Biochemist: The target is a plant bHLH transcription factor ACT-like domain-containing protein from rosids, possibly just one domain of it.

Target sequence: MKEEESVGASASCNSSVADVQVKISGSNVIVRVISHKIVGQVSKIITVFERLSFEVLHLNISSMEDTVLYQFVVKIGLECQLSLEELAVGVQQTFCDQKMLTSTG

Starting minibinder: PPPNLSKSMRKFIRRFIRAYRAAKRALEHYPGLLSPAEKRYLERYVEDSAEAEEELLGLIGEEEVLQEDDN

The predicted pose of the binder on its target:
């Protein structure tokens, strides 16, 4: 099993609704989100990245049955002060914010 | 009024939508040039990304996606 040592660190924030994993990859961060499908969830996650001034470079979406995997590649800003743990929590919070989850929309 | 998205976020969204649409065109126009693995990948990609494309298109609008890139 080959594994490159990652000194940059990783963090995760898991809950009953989603698993969020973040890992530094060079000057970028790979954000993996695994959850059930939720309408509007991609927009909510992107809004968090916009709020934190992260540049989104890539998004890959894979699903299997009722489970979806989002893989974002975001660029670490030169002025970024967030820890990976704080980023993972911020993304996880998008699954707990029910104010914007209305059936009318 | 449309949201105030940063320039970089709008650029990403345009790229995502254009990539999605390019995948659909490749399946429609070049099916014989795709290996079975490539065809399966693109079909899955389109299926998996359709809801996100719709959501992101709603953020910037069709007109912006159809415009030429300004630097």
């Amino acid at each position: 099993m080959k594994e490159e040592e990652s000194v940059g660190a990783s963090a995760s924030c898991n809950s009953s609704v989603a698993d969020v994993q973040v890992k530094i990859s060079g000057s970028n961060v790979i954000v993996r989100v695994i959850s059930h499908k939720i309408v509007g969830q991609v927009s909510k996650i992107i809004t968090v990245f916009e709020r934190l001034s992260f540049e989104v470079l890539h998004l890959n979406i894979s699903s299997m049955e009722d489970t979806v995997l989002y893989q974002f590649v975001v660029k670490i800003g030169l002025e970024c002060q967030l820890s990976l743990e704080e980023l993972a929590v911020g993304v996880q919070q998008t699954f707990c914010d029910q104010k914007m989850l209305t059936s009318t929309g | 009024p449309p949201p105030n998205l940063s320039k970089s976020m709008r650029k990403f969204i345009r790229r995502f939508i254009r990539a999605y649409r390019a995948a659909k065109r490749a399946l429609e126009h070049y099916p014989g040039l795709l290996s079975p693995a490539e065809k399966r990948y693109l079909e899955r990609y389109v299926e998996d990304s359709a809801e996100a494309e719709e959501e992101l298109l709603g953020l910037i609008g069709e007109e912006e996606v159809l415009q030429e890139d300004d630097n």

Structural biologist: All structures and binding effects here are computed, not measured.

Biochemist: Do the binder edits N4T, S8H, E55Y and L59T together improve binding?

Structural biologist: No, predicted binding is far worse, with no reliable pose. In the parent, our best design so far, Glu55 on helix 2 hydrogen-bonds to target Gly40 and Ser43, which tyrosine may not reproduce. Ser8 on helix 1 meets the target's own Glu55, while Asn4 and Leu59 only graze the target. No single edit can be blamed.

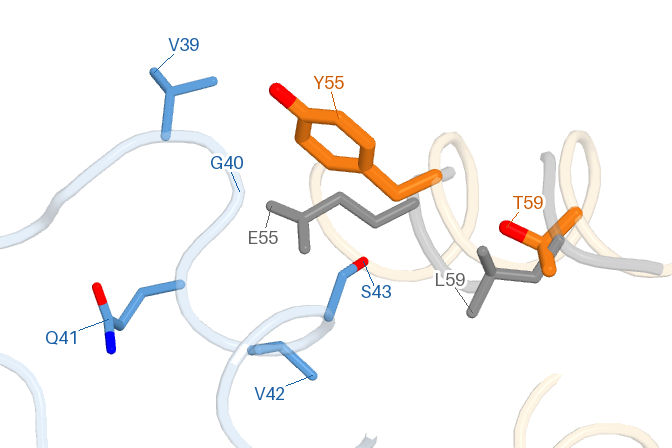
E55Y and L59T on the parent's pose near target Gly40 and Ser43, with old side chains gray, new ones orange and target residues blue. Here and below, any dashes link polar atoms that lie close in one sampled model; the text goes by what most predictions agree on, which may be fewer bonds.

Biochemist: Could R15M cost the binder some grip?

Structural biologist: Yes, the modelled grip loosens sharply, leaving no dependable pose. Arg15 on helix 1 hydrogen-bonds to the backbone of target Leu57, and methionine's side chain cannot donate that bond.

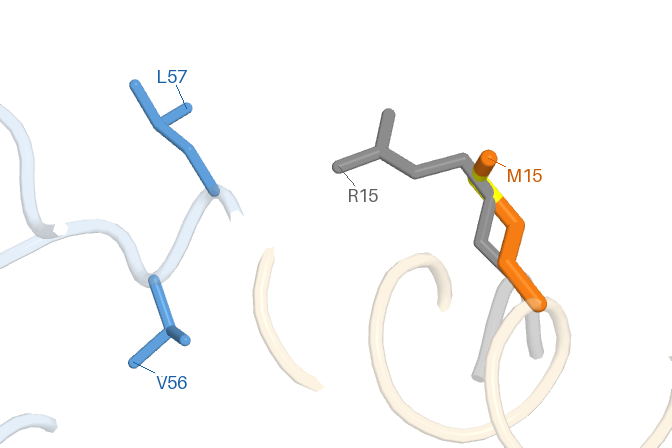
R15M beside target Val56 and Leu57.

Biochemist: What does S6T do to affinity?

Structural biologist: Predicted affinity plunges, and the placement becomes uncertain. Ser6, in the opening loop, hydrogen-bonds to target Glu50 through both backbone and side chain. Threonine keeps the hydroxyl, so perhaps its branching disturbs the loop.

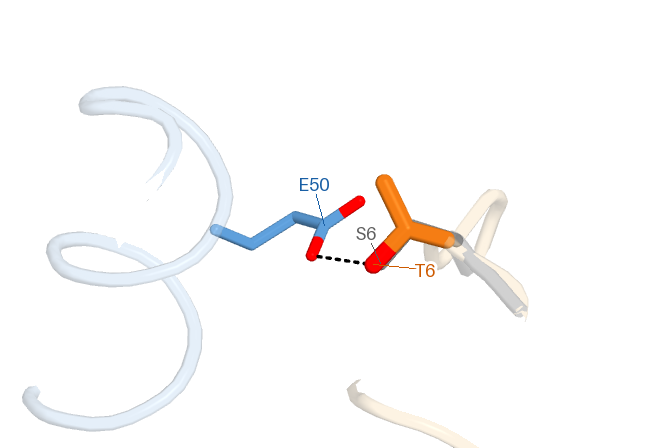
S6T beside target Glu50.

Biochemist: Do L5E, S8F, S49F and L56Y improve binding?

Structural biologist: No, computed binding is much worse, without a trustworthy pose. Leu5 lies against target Glu50, which might repel a glutamate. The other edits add bulky rings where the parent meets target Glu55, Ile61 and Ile46, respectively, so crowding is also possible.

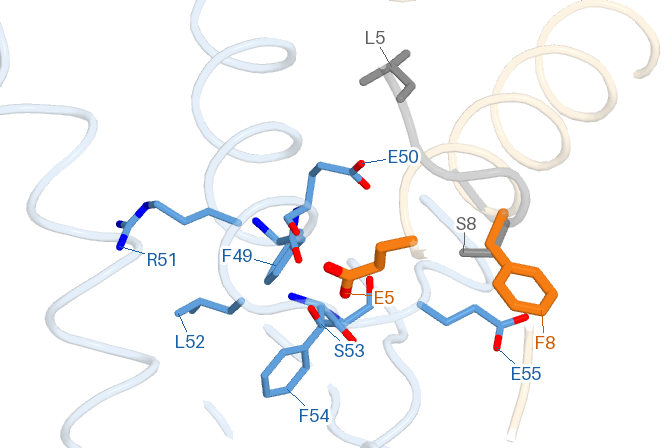
S8F and L5E on the parent's pose near target Glu50 and Glu55.

Biochemist: Could R15Q, Y41E, D48Q and L56I weaken the grip?

Structural biologist: Yes, drastically in the prediction, which finds no convincing pose. Besides altering Arg15, they change three helix 2 contacts: Tyr41 brushing target Asn60, Asp48 hydrogen-bonding to target Ser63, and Leu56 resting on target Ile46. Their effects cannot be separated here.

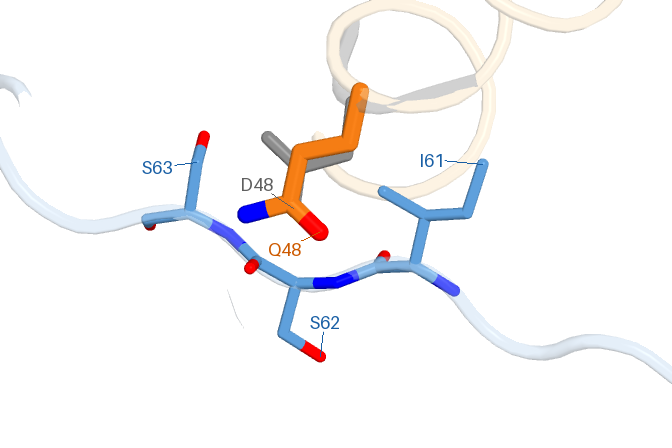
D48Q on the parent's pose beside target Ile61, Ser62 and Ser63.

Biochemist: What does S6R do to affinity?

Structural biologist: It raises predicted affinity, so this variant becomes the parent. Arg6 gives up serine's side-chain bond to target Glu50, keeps the backbone bond, and lies against Glu50 and Ser53. A long, positive side chain plausibly suits this acidic spot.

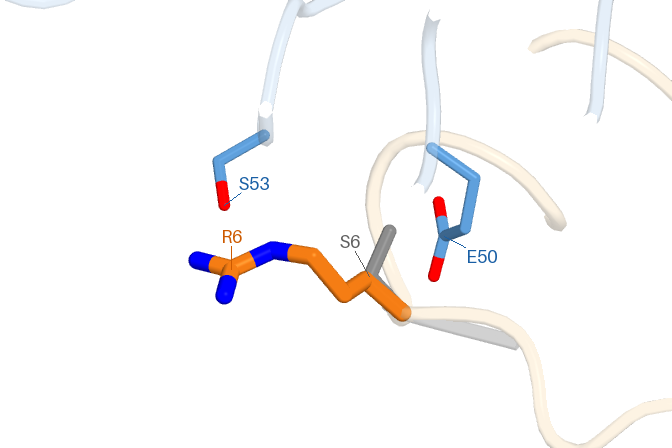
S6R beside target Glu50 and Ser53.

Biochemist: Do R6L, M9W, F16V and E55H improve binding?

Structural biologist: No, modelled binding is far worse, and no pose is credible. On helix 1, Met9 nestles among target Ile46, Phe49, Glu50 and Val56, where tryptophan may not fit, and Phe16 covers target Leu59, which valine may not reach. The polar side chains of Arg6 and Glu55 go too.

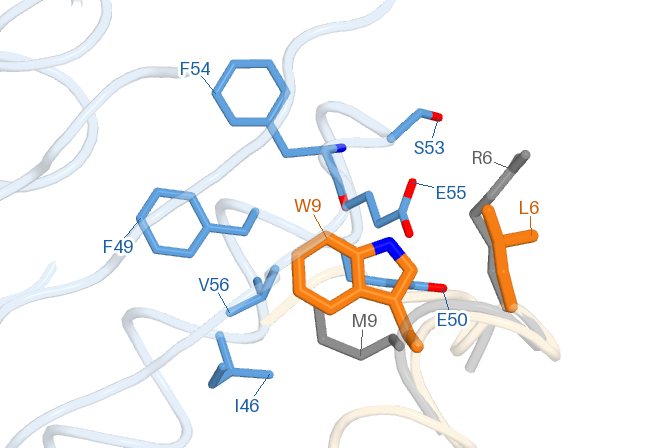
M9W and R6L on the parent's pose near target Ile46, Phe49, Glu50 and Val56.

Biochemist: Could F12A, F16W, Y41H and E55M cost some grip?

Structural biologist: Yes, a great deal of predicted grip, along with any reliable pose. Phe12 on helix 1 spans target Ile46, Val56, His58 and Leu59, so alanine probably leaves a hollow. But Phe16 also grows, and Glu55 loses its carboxylate. Tyr41 has no lasting contact in this parent.

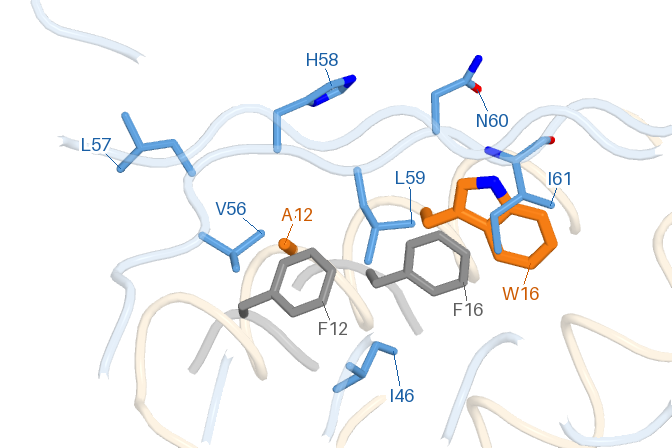
F12A and F16W near target Ile46, Val56, His58 and Leu59.

Biochemist: What does F12M alone do to affinity?

Structural biologist: It greatly reduces computed affinity. Of the target residues Phe12 covers, Met12 keeps only Val56. Binder Glu55 gains contact with target Val42, but Ala52 loses it, and Glu55's bond to the target Ser43 backbone disappears. The broad ring seems to matter beyond simple hydrophobicity.

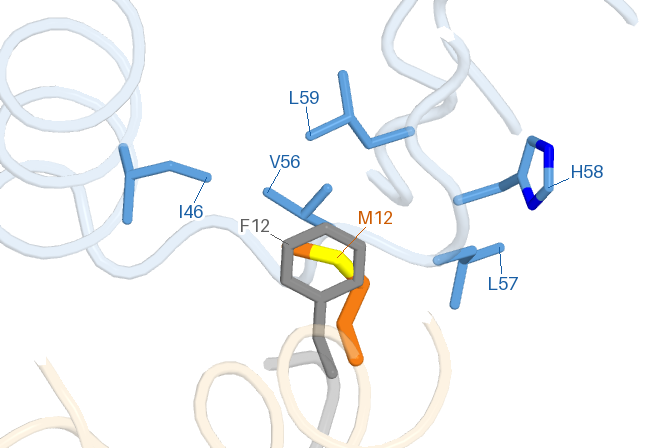
F12M beside target Ile46, Val56, His58 and Leu59.

Biochemist: Does L66E improve binding?

Structural biologist: No, it is predicted to be roughly neutral, and the parent stays. Position 66 on helix 3 makes no persistent target contact as either residue, which probably explains the tolerance.

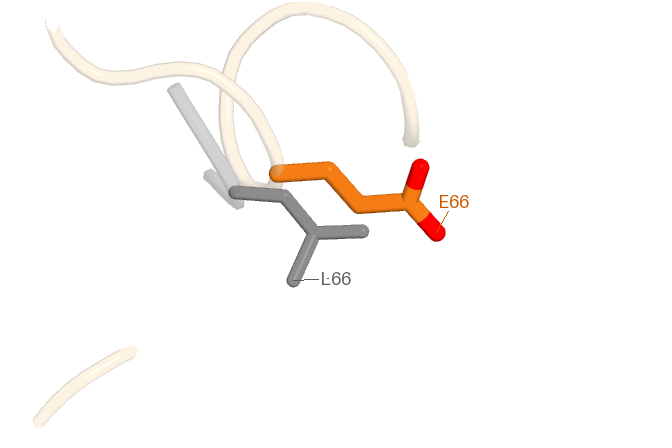
L66E, with no target residue close enough to draw.

Biochemist: Could R15K, F16M, R44L and L56N loosen the grip?

Structural biologist: Yes, severely in the prediction, with no settled pose. Leucine cannot replace the bond from Arg44, on helix 2, to the target Ser63 backbone. Asparagine puts a polar group where Leu56 now meets target Val42, and Phe16 loses its ring. Arg15 only skims target Leu57 in this parent. Any of these could contribute.

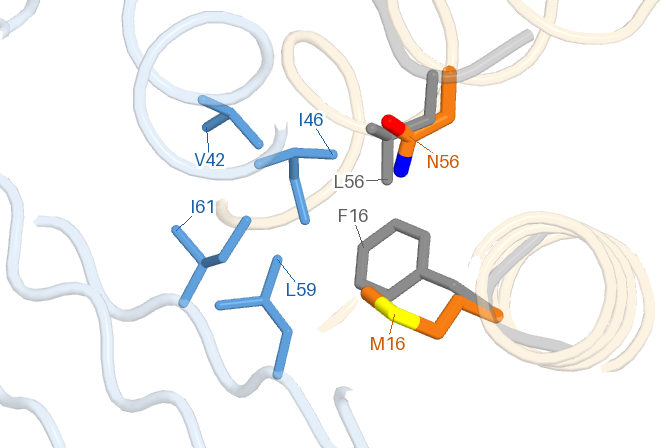
F16M and L56N on the parent's pose near target Val42, Ile46 and Leu59.

Biochemist: What does D48Q alone do to affinity?

Structural biologist: It reduces predicted affinity. Like Asp48, Gln48 touches target Ser62 and Ser63 and bonds to the Ser63 backbone. It even adds contact with target Ile61, while binder Arg6 gains a salt bridge to target Glu50. The contacts don't explain this decline.

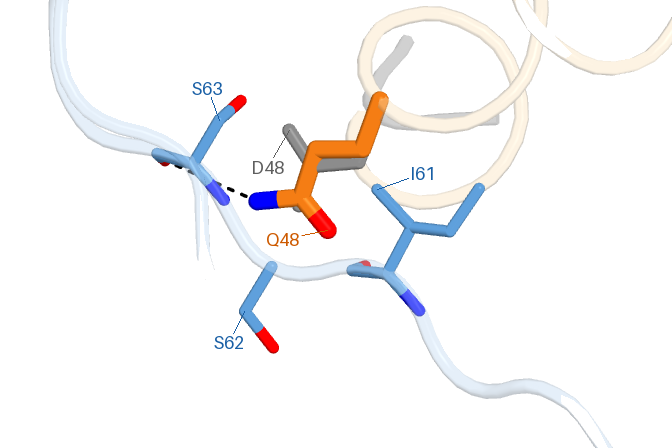
D48Q beside target Ile61, Ser62 and Ser63.

Biochemist: Do L5Q, R6H, F16I and A52Y improve binding?

Structural biologist: No, computed binding is far worse, and the pose is unresolved. Ala52 on helix 2 sits against target Val42, perhaps leaving no room for tyrosine. The other edits disturb contacts with target Glu50, Ser53 and Leu59, so the cause is ambiguous.

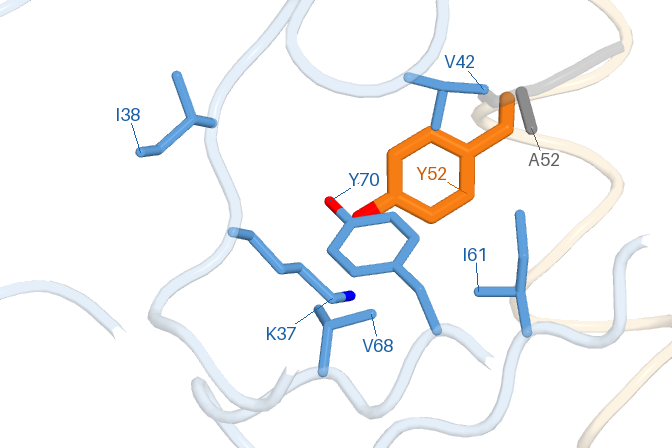
A52Y near target Ile38, Val42 and Ile61.

Biochemist: Could L5Q by itself cost some grip?

Structural biologist: Yes, the modelled grip weakens greatly, with no dependable pose. Leu5 rests on target Glu50 and may steady the loop through nonpolar packing, which glutamine would supply less well.

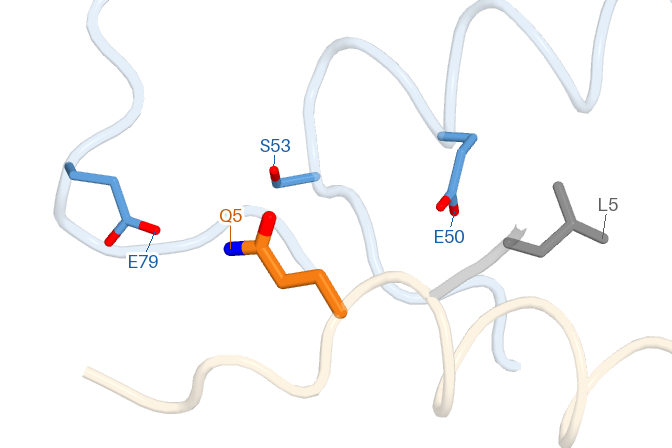
L5Q on the parent's pose near target Glu50 and Ser53.

Biochemist: What does M9K do to affinity?

Structural biologist: Predicted affinity falls steeply, and no placement is convincing. Although target Glu50 is nearby, Met9 also touches target Ile46, Phe49 and Val56. Burying a charge among those hydrophobic residues is probably costly.

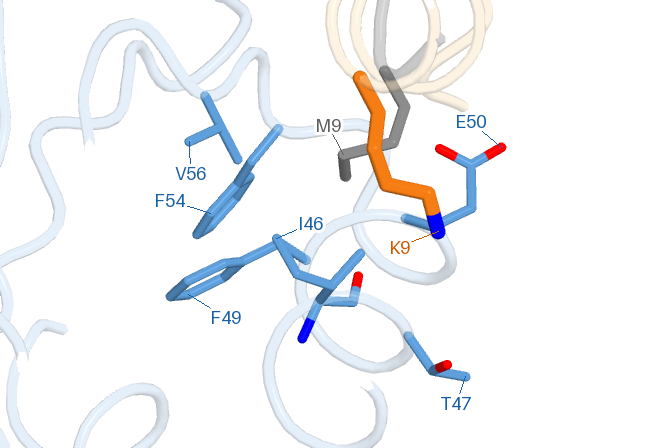
M9K on the parent's pose among target Ile46, Phe49, Glu50 and Val56.

Biochemist: Does E55V improve binding?

Structural biologist: No, expected binding is much worse, without a reliable pose. Binder Glu55 hydrogen-bonds to the backbone of target Gly40, Val42 and Ser43, where a loop enters a helix. A carboxylate suits the exposed amides at a helix's start, and valine's side chain cannot accept their bonds.

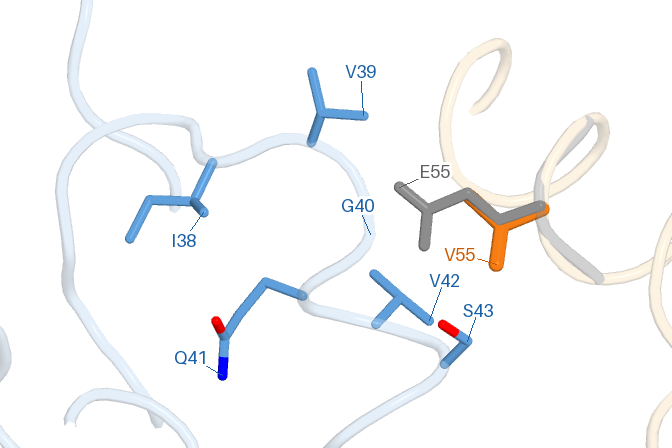
E55V on the parent's pose near target Gly40, Val42 and Ser43.

Biochemist: Could P1N, P2L, R25E and E51D cost some grip?

Structural biologist: No, the predicted grip tightens, and all four carry forward. None holds a steady target contact, whether at the loop's tip, at 25 on helix 1 or at 51 on helix 2, where glutamate had grazed target Lys37. Elsewhere, binder Arg6 gains a salt bridge to target Glu50 and a bond to the target Phe54 backbone, while Asp48 loses its packing on target Ser63 and its bond to that backbone. Removing prolines may let the loop settle, but no edit is isolated.

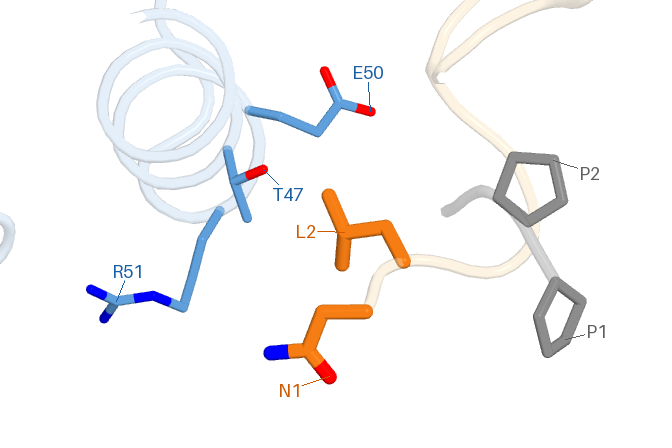
P1N and P2L near target Thr47, Glu50 and Arg51, with the previous binder overlaid on the new pose.

Biochemist: Which design is best overall?

Structural biologist: That last variant, combining S6R with P1N, P2L, R25E and E51D. It has a confidently modelled interface and is predicted to bind better than the start.

Final sequence: NLPNLRKSMRKFIRRFIRAYRAAKEALEHYPGLLSPAEKRYLERYVEDSADAEEELLGLIGEEEVLQEDDN

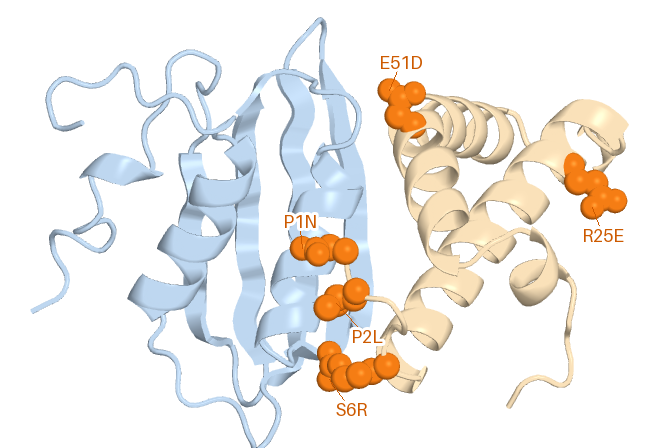
The final complex, target pale blue and binder pale orange, with side chains that differ from the start as orange spheres.

Biochemist: So what does this target want from a binder?

Structural biologist: The predictions favor a hydrophobic center, with binder Met9 and aromatic Phe12 covering the target patch around Ile46 and Val56. Around it, they favor Leu5 and a long, positive Arg6 at target Glu50, Arg15 by the target Leu57 backbone, Glu55 at the start of the target helix, and aspartate over glutamine at 48.

The best design also keeps nonpolar Phe16, Ala52 and Leu56 against target Leu59 and Val42, and Arg44 bonding to target Ser63, though none was changed alone. The predictions argue against a charge at 9, losing the ring at 12, threonine at 6, a polar residue at 5, and nonpolar replacements at 15 or 55. Positions outside the direct contacts appear to leave more room for change.